A helical phenylalanine, with a histidine one turn away, marked the site addressed on inosine-5-monophosphate dehydrogenase from Flavobacteriaceae. The target had this sequence: MAIKNFKSPDTKTGILPDKILVSDYMVPRNRLITFTPKLSIGEAMQILVTNNIAGACVLDEDDAILGMISEGDCMKKIANSRYYNIPLHDQTVEEYMETIVESIKGDTNIFDAAHMFCTSRRNRFPVTEGNKIIGQISRKDVLKAALEMR

The starting minibinder, 64 residues long, read: MNEEDKAYYFELDGIADVIALVDEDIIVVFVYTKTSAYILYFDNDEEVTLEEIKEFLREFLKKQ

The two are predicted to dock like this:
Amino acid sequence: MAIKNFKSPDTKTGILPDKILVSDYMVPRNRLITFTPKLSIGEAMQILVTNNIAGACVLDEDDAILGMISEGDCMKKIANSRYYNIPLHDQTVEEYMETIVESIKGDTNIFDAAHMFCTSRRNRFPVTEGNKIIGQISRKDVLKAALEMR
Amino acid sequence: MNEEDKAYYFELDGIADVIALVDEDIIVVFVYTKTSAYILYFDNDEEVTLEEIKEFLREFLKKQ
């Protein structure tokens, strides 16, 4: 198939790529569902399913990232429990969350963010300013940005 | 409900990293060489294959 449309930025020169930032396309913090570390796994799973979200950051009182937990992480723990009747409200997200969390800075340009998705094989990153979460960006958000640039 | 986008990652002949993001009507391809980055837009008309995209990218990069 031939390309019917394309846009080809040559190299990062600082003007156009720097104007299209992760913070411009991210889901901002005030629209983001996040968890406290003491939230139970059962409550976390219910929130993820009810809101149709694949995962959420776990934050301390200062919005610093403690970890991330996904529906898949919750499902793995439920499935790997040798007693499916173990109460989920006794198990907290901080006990099961992934503590190694890769994030993107809000002033990262969209092309560099797309490259981070390319190399990490993740489908979303928390977005930070300093040590605090300010939002979340997904491959879908990057796709939206690319389509708007067309 | 699955929130994951459809995406394909590959290295092109050791000269570029490529990510293709697939939407209903369009495929957006980011290409990263040692010196440059490119965005390409392909119609997603079901006949387009990943191998056709790779072949196009090889020819495209020769001309750059």

All structures and outcomes described here were computed, and none was measured in the laboratory.

The binder's four strands lay across the target's helices, near that phenylalanine, F111, while its fourth strand and its helix met the target's N-terminal segment. Each design made one edit to the template, meaning the best design up to that point, and was compared with it.

The first design carried E3->Y, at a binder loop glutamate with no steady hold on the target. The edit was predicted to be tolerated, and the template stood. The tyrosine found no lasting partner either, which probably explains the unchanged rank despite a shift in pose.

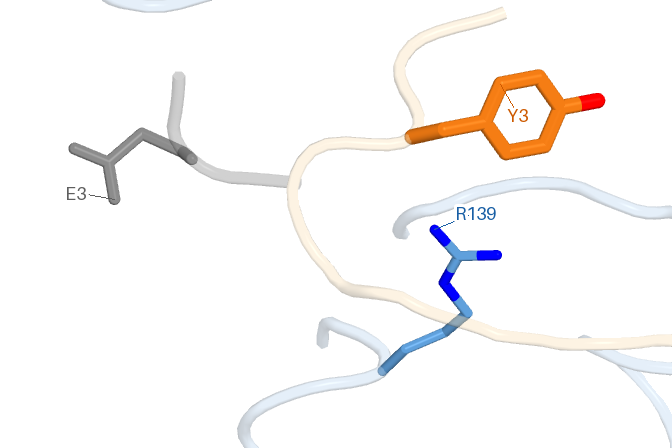
E3->Y near target R139, with the old binder laid onto the new pose, the old side chain gray, the new one orange and the target's residues blue. Dashes in these pictures mark polar contacts in a single prediction; the text counts only contacts that most of the models share.

L21->Q replaced a second-strand leucine that rested against target L143. This design ranked about level and was not carried forward. The glutamine kept L143 and also reached target R139, suggesting that a polar side chain of similar length could supply enough packing here.

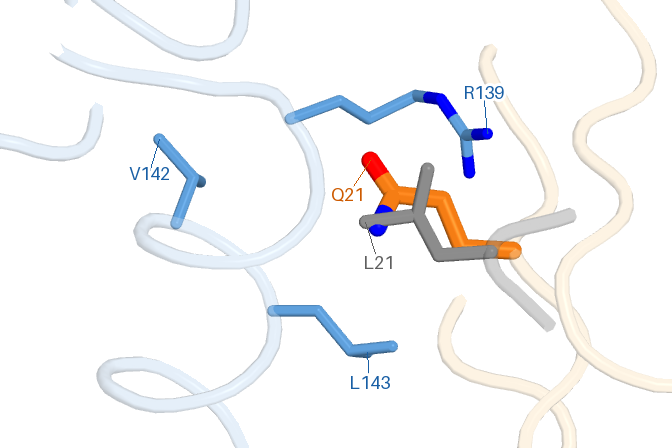
L21->Q with target R139, V142 and L143.

Y41->F removed the hydroxyl from a fourth-strand tyrosine that lay against target N5, K7, A146 and R150 and hydrogen-bonded to the A146 backbone. The design underperformed in silico. In a shifted pose, the ring met target A146, L147 and R150, but it could not make the hydrogen bond, a likely source of the loss.

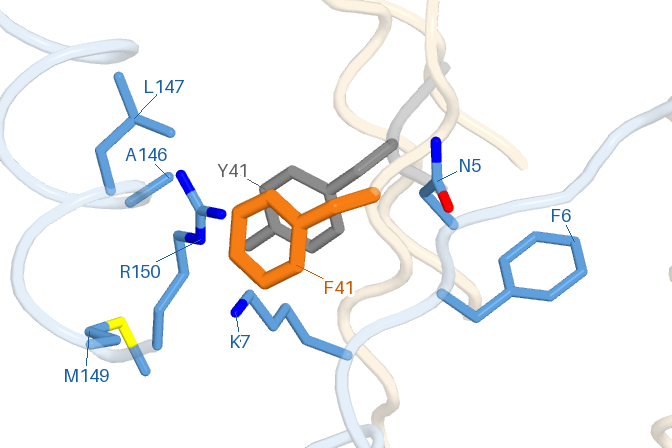
Y41->F with target N5, F6, K7, A146, L147, M149 and R150.

Y41->Q exchanged the same tyrosine, with its ring against target A146 and R150, for a flexible amide. This was predicted to be severely damaging. The binder could not be placed reliably, so no new contacts could be read, but a polar tip was apparently no substitute for the ring.

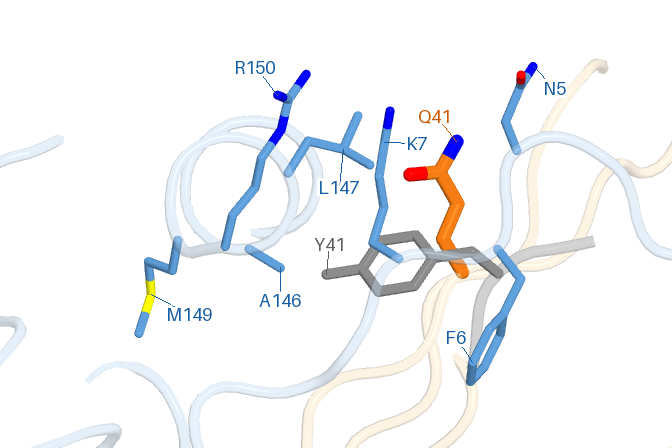
Y41->Q with target N5, F6, K7, A146, L147, M149 and R150.

E4->I altered a binder loop glutamate that had no persistent target contact. The design ranked worse. The isoleucine also stayed clear of the target, while the pose moved and binder L40 and F56 traded target I3 for P9. These contacts did not clearly explain the loss.

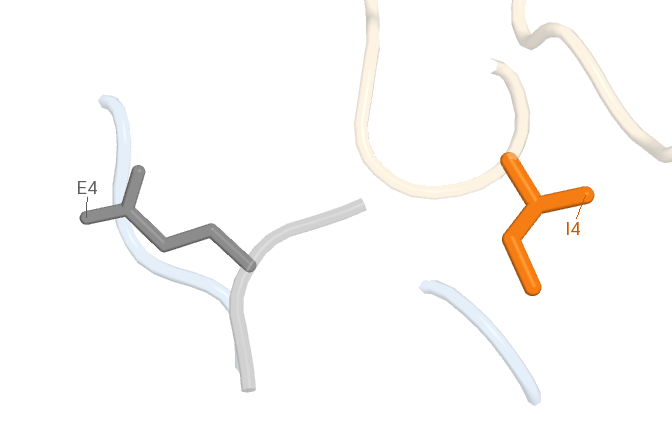
E4->I, with the old binder laid onto the new pose and no target residue near enough to draw.

I39->E put an acid in place of a fourth-strand isoleucine that touched target F111 and M149. A large predicted loss followed. No dependable pose emerged, plausibly because a carboxylate is costly to bury between an aromatic ring and a methionine.

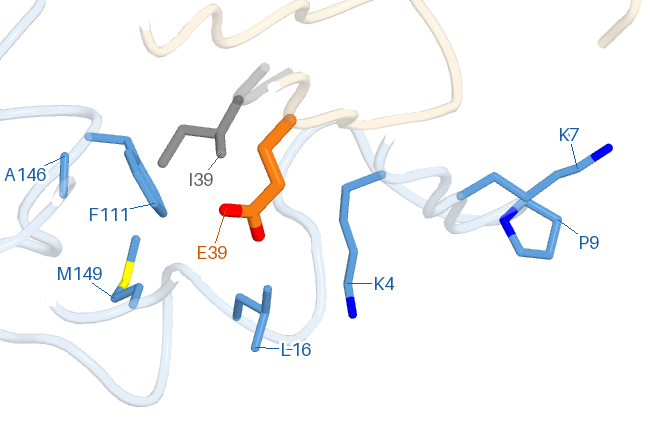
I39->E with target K4, K7, P9, L16, F111, A146 and M149.

E3->Q neutralized the binder's loop glutamate at position 3, which had no stable partner on the target. The ranking was essentially unchanged, and the template was retained. The pose shifted, but glutamine remained as unengaged as tyrosine had been, consistent with a position outside the interface.

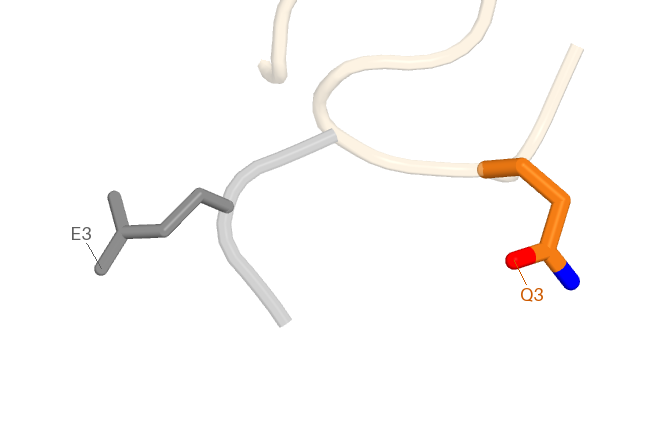
E3->Q, with the old binder laid onto the new pose and no target residue within drawing range.

Y41->N placed a short amide where the binder's tyrosine had reached target R150 and the A146 backbone. The design ranked far worse. Its placement on the target was uncertain; asparagine was presumably too small to reproduce either the packing or the reach of tyrosine.

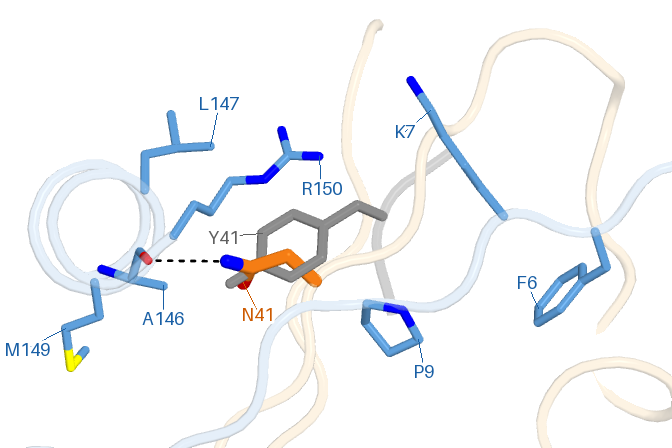
Y41->N with target F6, K7, P9, A146, L147, M149 and R150.

Y41->R substituted a long, positively charged side chain for the ring lying among target N5, K7, A146 and R150. The binder was predicted to bind much more weakly. Again there was no trustworthy pose. Length apparently could not replace the ring, and target K7 and R150 may have repelled the added charge.

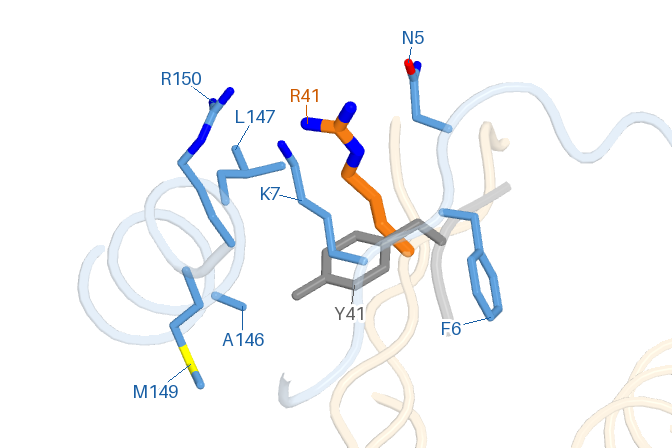
Y41->R with target N5, F6, K7, A146, L147, M149 and R150.

E52->D shortened a glutamate on the binder's helix that only grazed target M1. This design outperformed the template in silico and took its place. The aspartate formed a salt bridge with target K4 and lay against K4 and F6. The pose also shifted, bringing binder Y9 onto target F117 and R139. The shorter acid may have held the target's N-terminal segment in a more favorable arrangement.

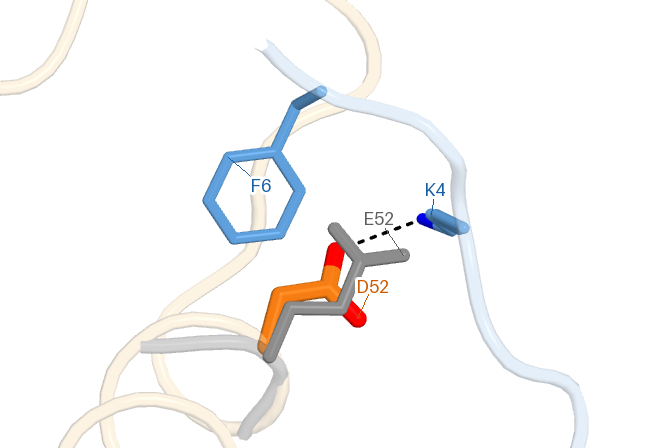
E52->D with target K4 and F6, the old binder laid onto the new pose.

On the template bearing D52, I19->W enlarged a second-strand residue that contacted target F117 and C118. The edit was predicted to be tolerated, without gain, and was not kept. The tryptophan covered target A114, H115 and C118, but binder A7 lost its packing on target R139, and binder Y9 lost target F117 and its hydrogen bond to R139. These changes may have cancelled out.

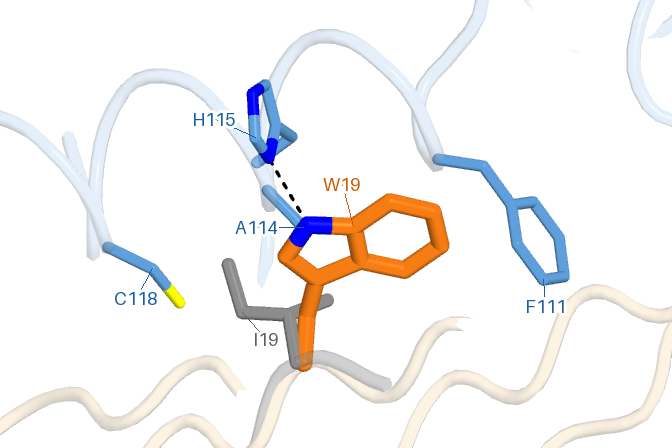
I19->W with target F111, A114, H115 and C118, the old binder laid onto the new pose.

Y32->R replaced a third-strand tyrosine that sat against target F111, A114 and H115 and hydrogen-bonded to the backbone there. The edit was predicted to be advantageous and joined D52 in the template. The arginine stayed against F111 and formed a salt bridge with target D112, while binder A7, Y9 and I19 found new contacts along the same target helix. Arginine probably suited this spot because it could lie along the ring and pair with the adjacent acid.

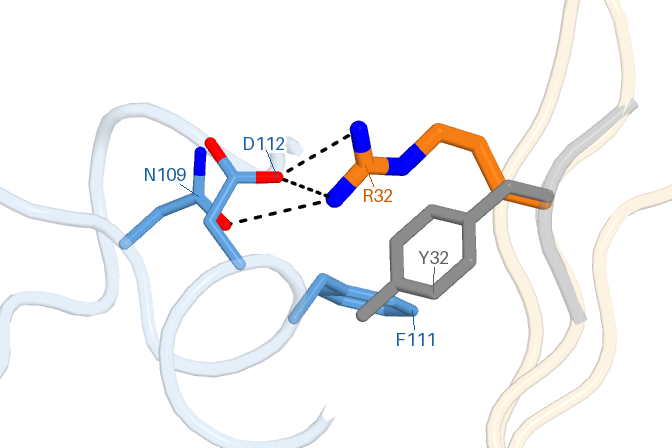
Y32->R with target N109, F111 and D112, the old binder laid onto the new pose.

V48->F enlarged a binder loop valine that, in this template, touched target F6. The result was a predicted loss. The new ring also met F6, but binder F42 lost that contact and binder L40 left target P9. Although contacts formed elsewhere, the added bulk may have disturbed the fit of the N-terminal segment.

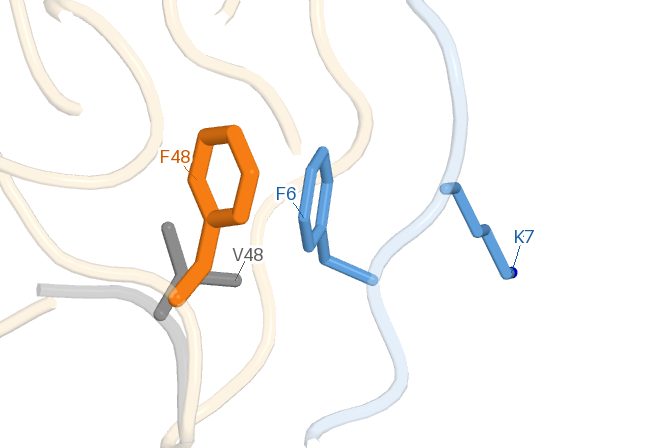
V48->F with target F6 and K7.

I39->W changed the binder isoleucine that now nestled against target I15 and M149 and paired, backbone to backbone, with target K12. The design underperformed by a wide margin in silico. The tryptophan preserved the pairing and touched target K12, L16, A146 and M149, but no longer I15. Together with the glutamate result, this suggested a space suited to a compact, nonpolar side chain.

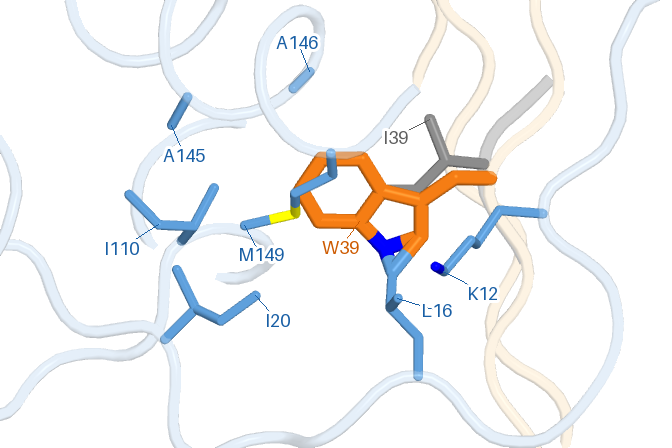
I39->W with target K12, L16, I20, I110, A145, A146 and M149.

Y41->R was then made in the template carrying D52 and R32. Here the tyrosine paired its backbone with target D10, lay against D10, A146, L147 and R150, and hydrogen-bonded to the A146 backbone. The design ranked far worse. The arginine kept the pairing, formed a salt bridge with D10 and bonded to the backbones of target A146 and M149, but it gave up the ring's packing and sat against the like charge of target K12. The polar contacts apparently could not offset those costs.

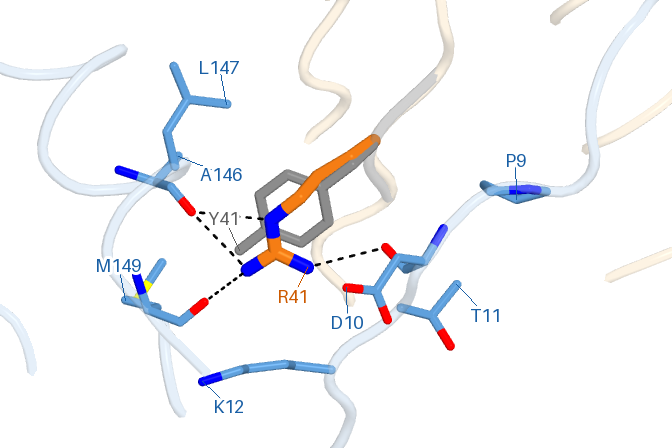
Y41->R with target P9, D10, T11, K12, A146, L147 and M149.

I19->S trimmed the second-strand isoleucine, which by then contacted target A114 and H115. The design was predicted to bind more tightly and became the template. The serine touched only A114. Elsewhere, the backbone of binder V22 gained a hydrogen bond to target R139, binder K6 approached R139 despite their like charges, and binder D5 released target R139 and K140. A smaller residue may have let the sheet settle differently, but tryptophan had been tolerated in the preceding template, so simple crowding was not a sufficient explanation.

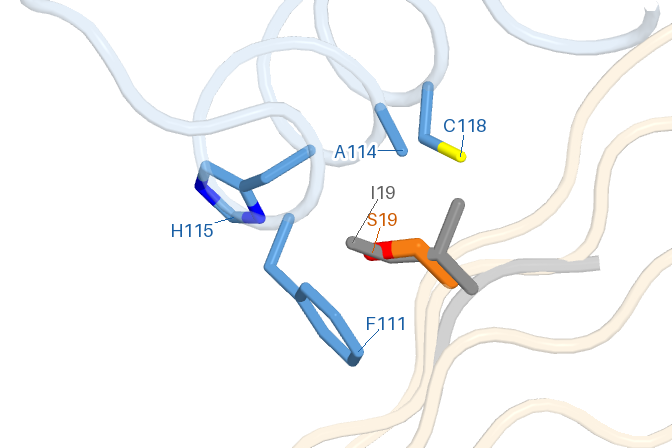
I19->S with target F111, A114, H115 and C118.

The best design overall combined E52->D, Y32->R and I19->S. It ranked far better than the starting binder, and its interface was predicted with confidence. Its sequence was: MNEEDKAYYFELDGIADVSALVDEDIIVVFVRTKTSAYILYFDNDEEVTLEDIKEFLREFLKKQ

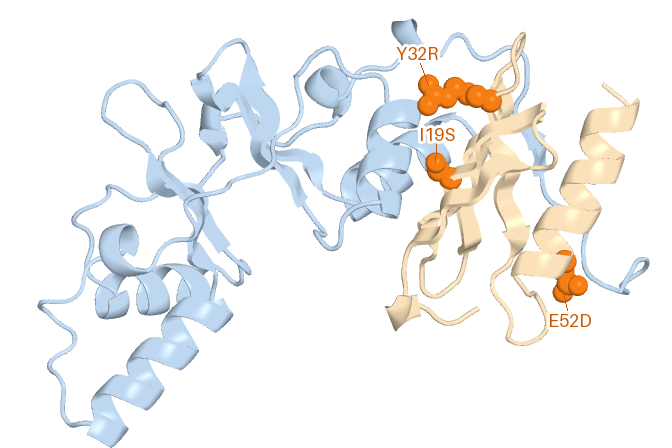
The whole final complex, with the target pale blue, the binder pale orange and the side chains that differ from the start as orange spheres.

Taken together, the predictions favored a binder whose fourth strand paired with the target backbone at D10 and K12, and whose side chains at those points fitted closely. Binder position 41 called for tyrosine, with a ring to pack against target A146, L147 and R150 and a hydroxyl to reach the A146 backbone. Position 39 called for a compact hydrophobic residue such as isoleucine, beside target I15, F111 and M149. Binder L21, V28 and F30 covered the nonpolar helical surface, although only position 21 was varied, and it accepted glutamine.

Around this core, the models preferred arginine at binder position 32, facing target F111 and D112, aspartate at 52, facing target K4, and serine at 19, over target A114. Binder position 3 was indifferent to the residues tried. The predictions argued against phenylalanine at 48, isoleucine at 4 and removal of the hydroxyl at 41, and most strongly against an acid or a bulky ring at 39 and an amide or arginine at 41.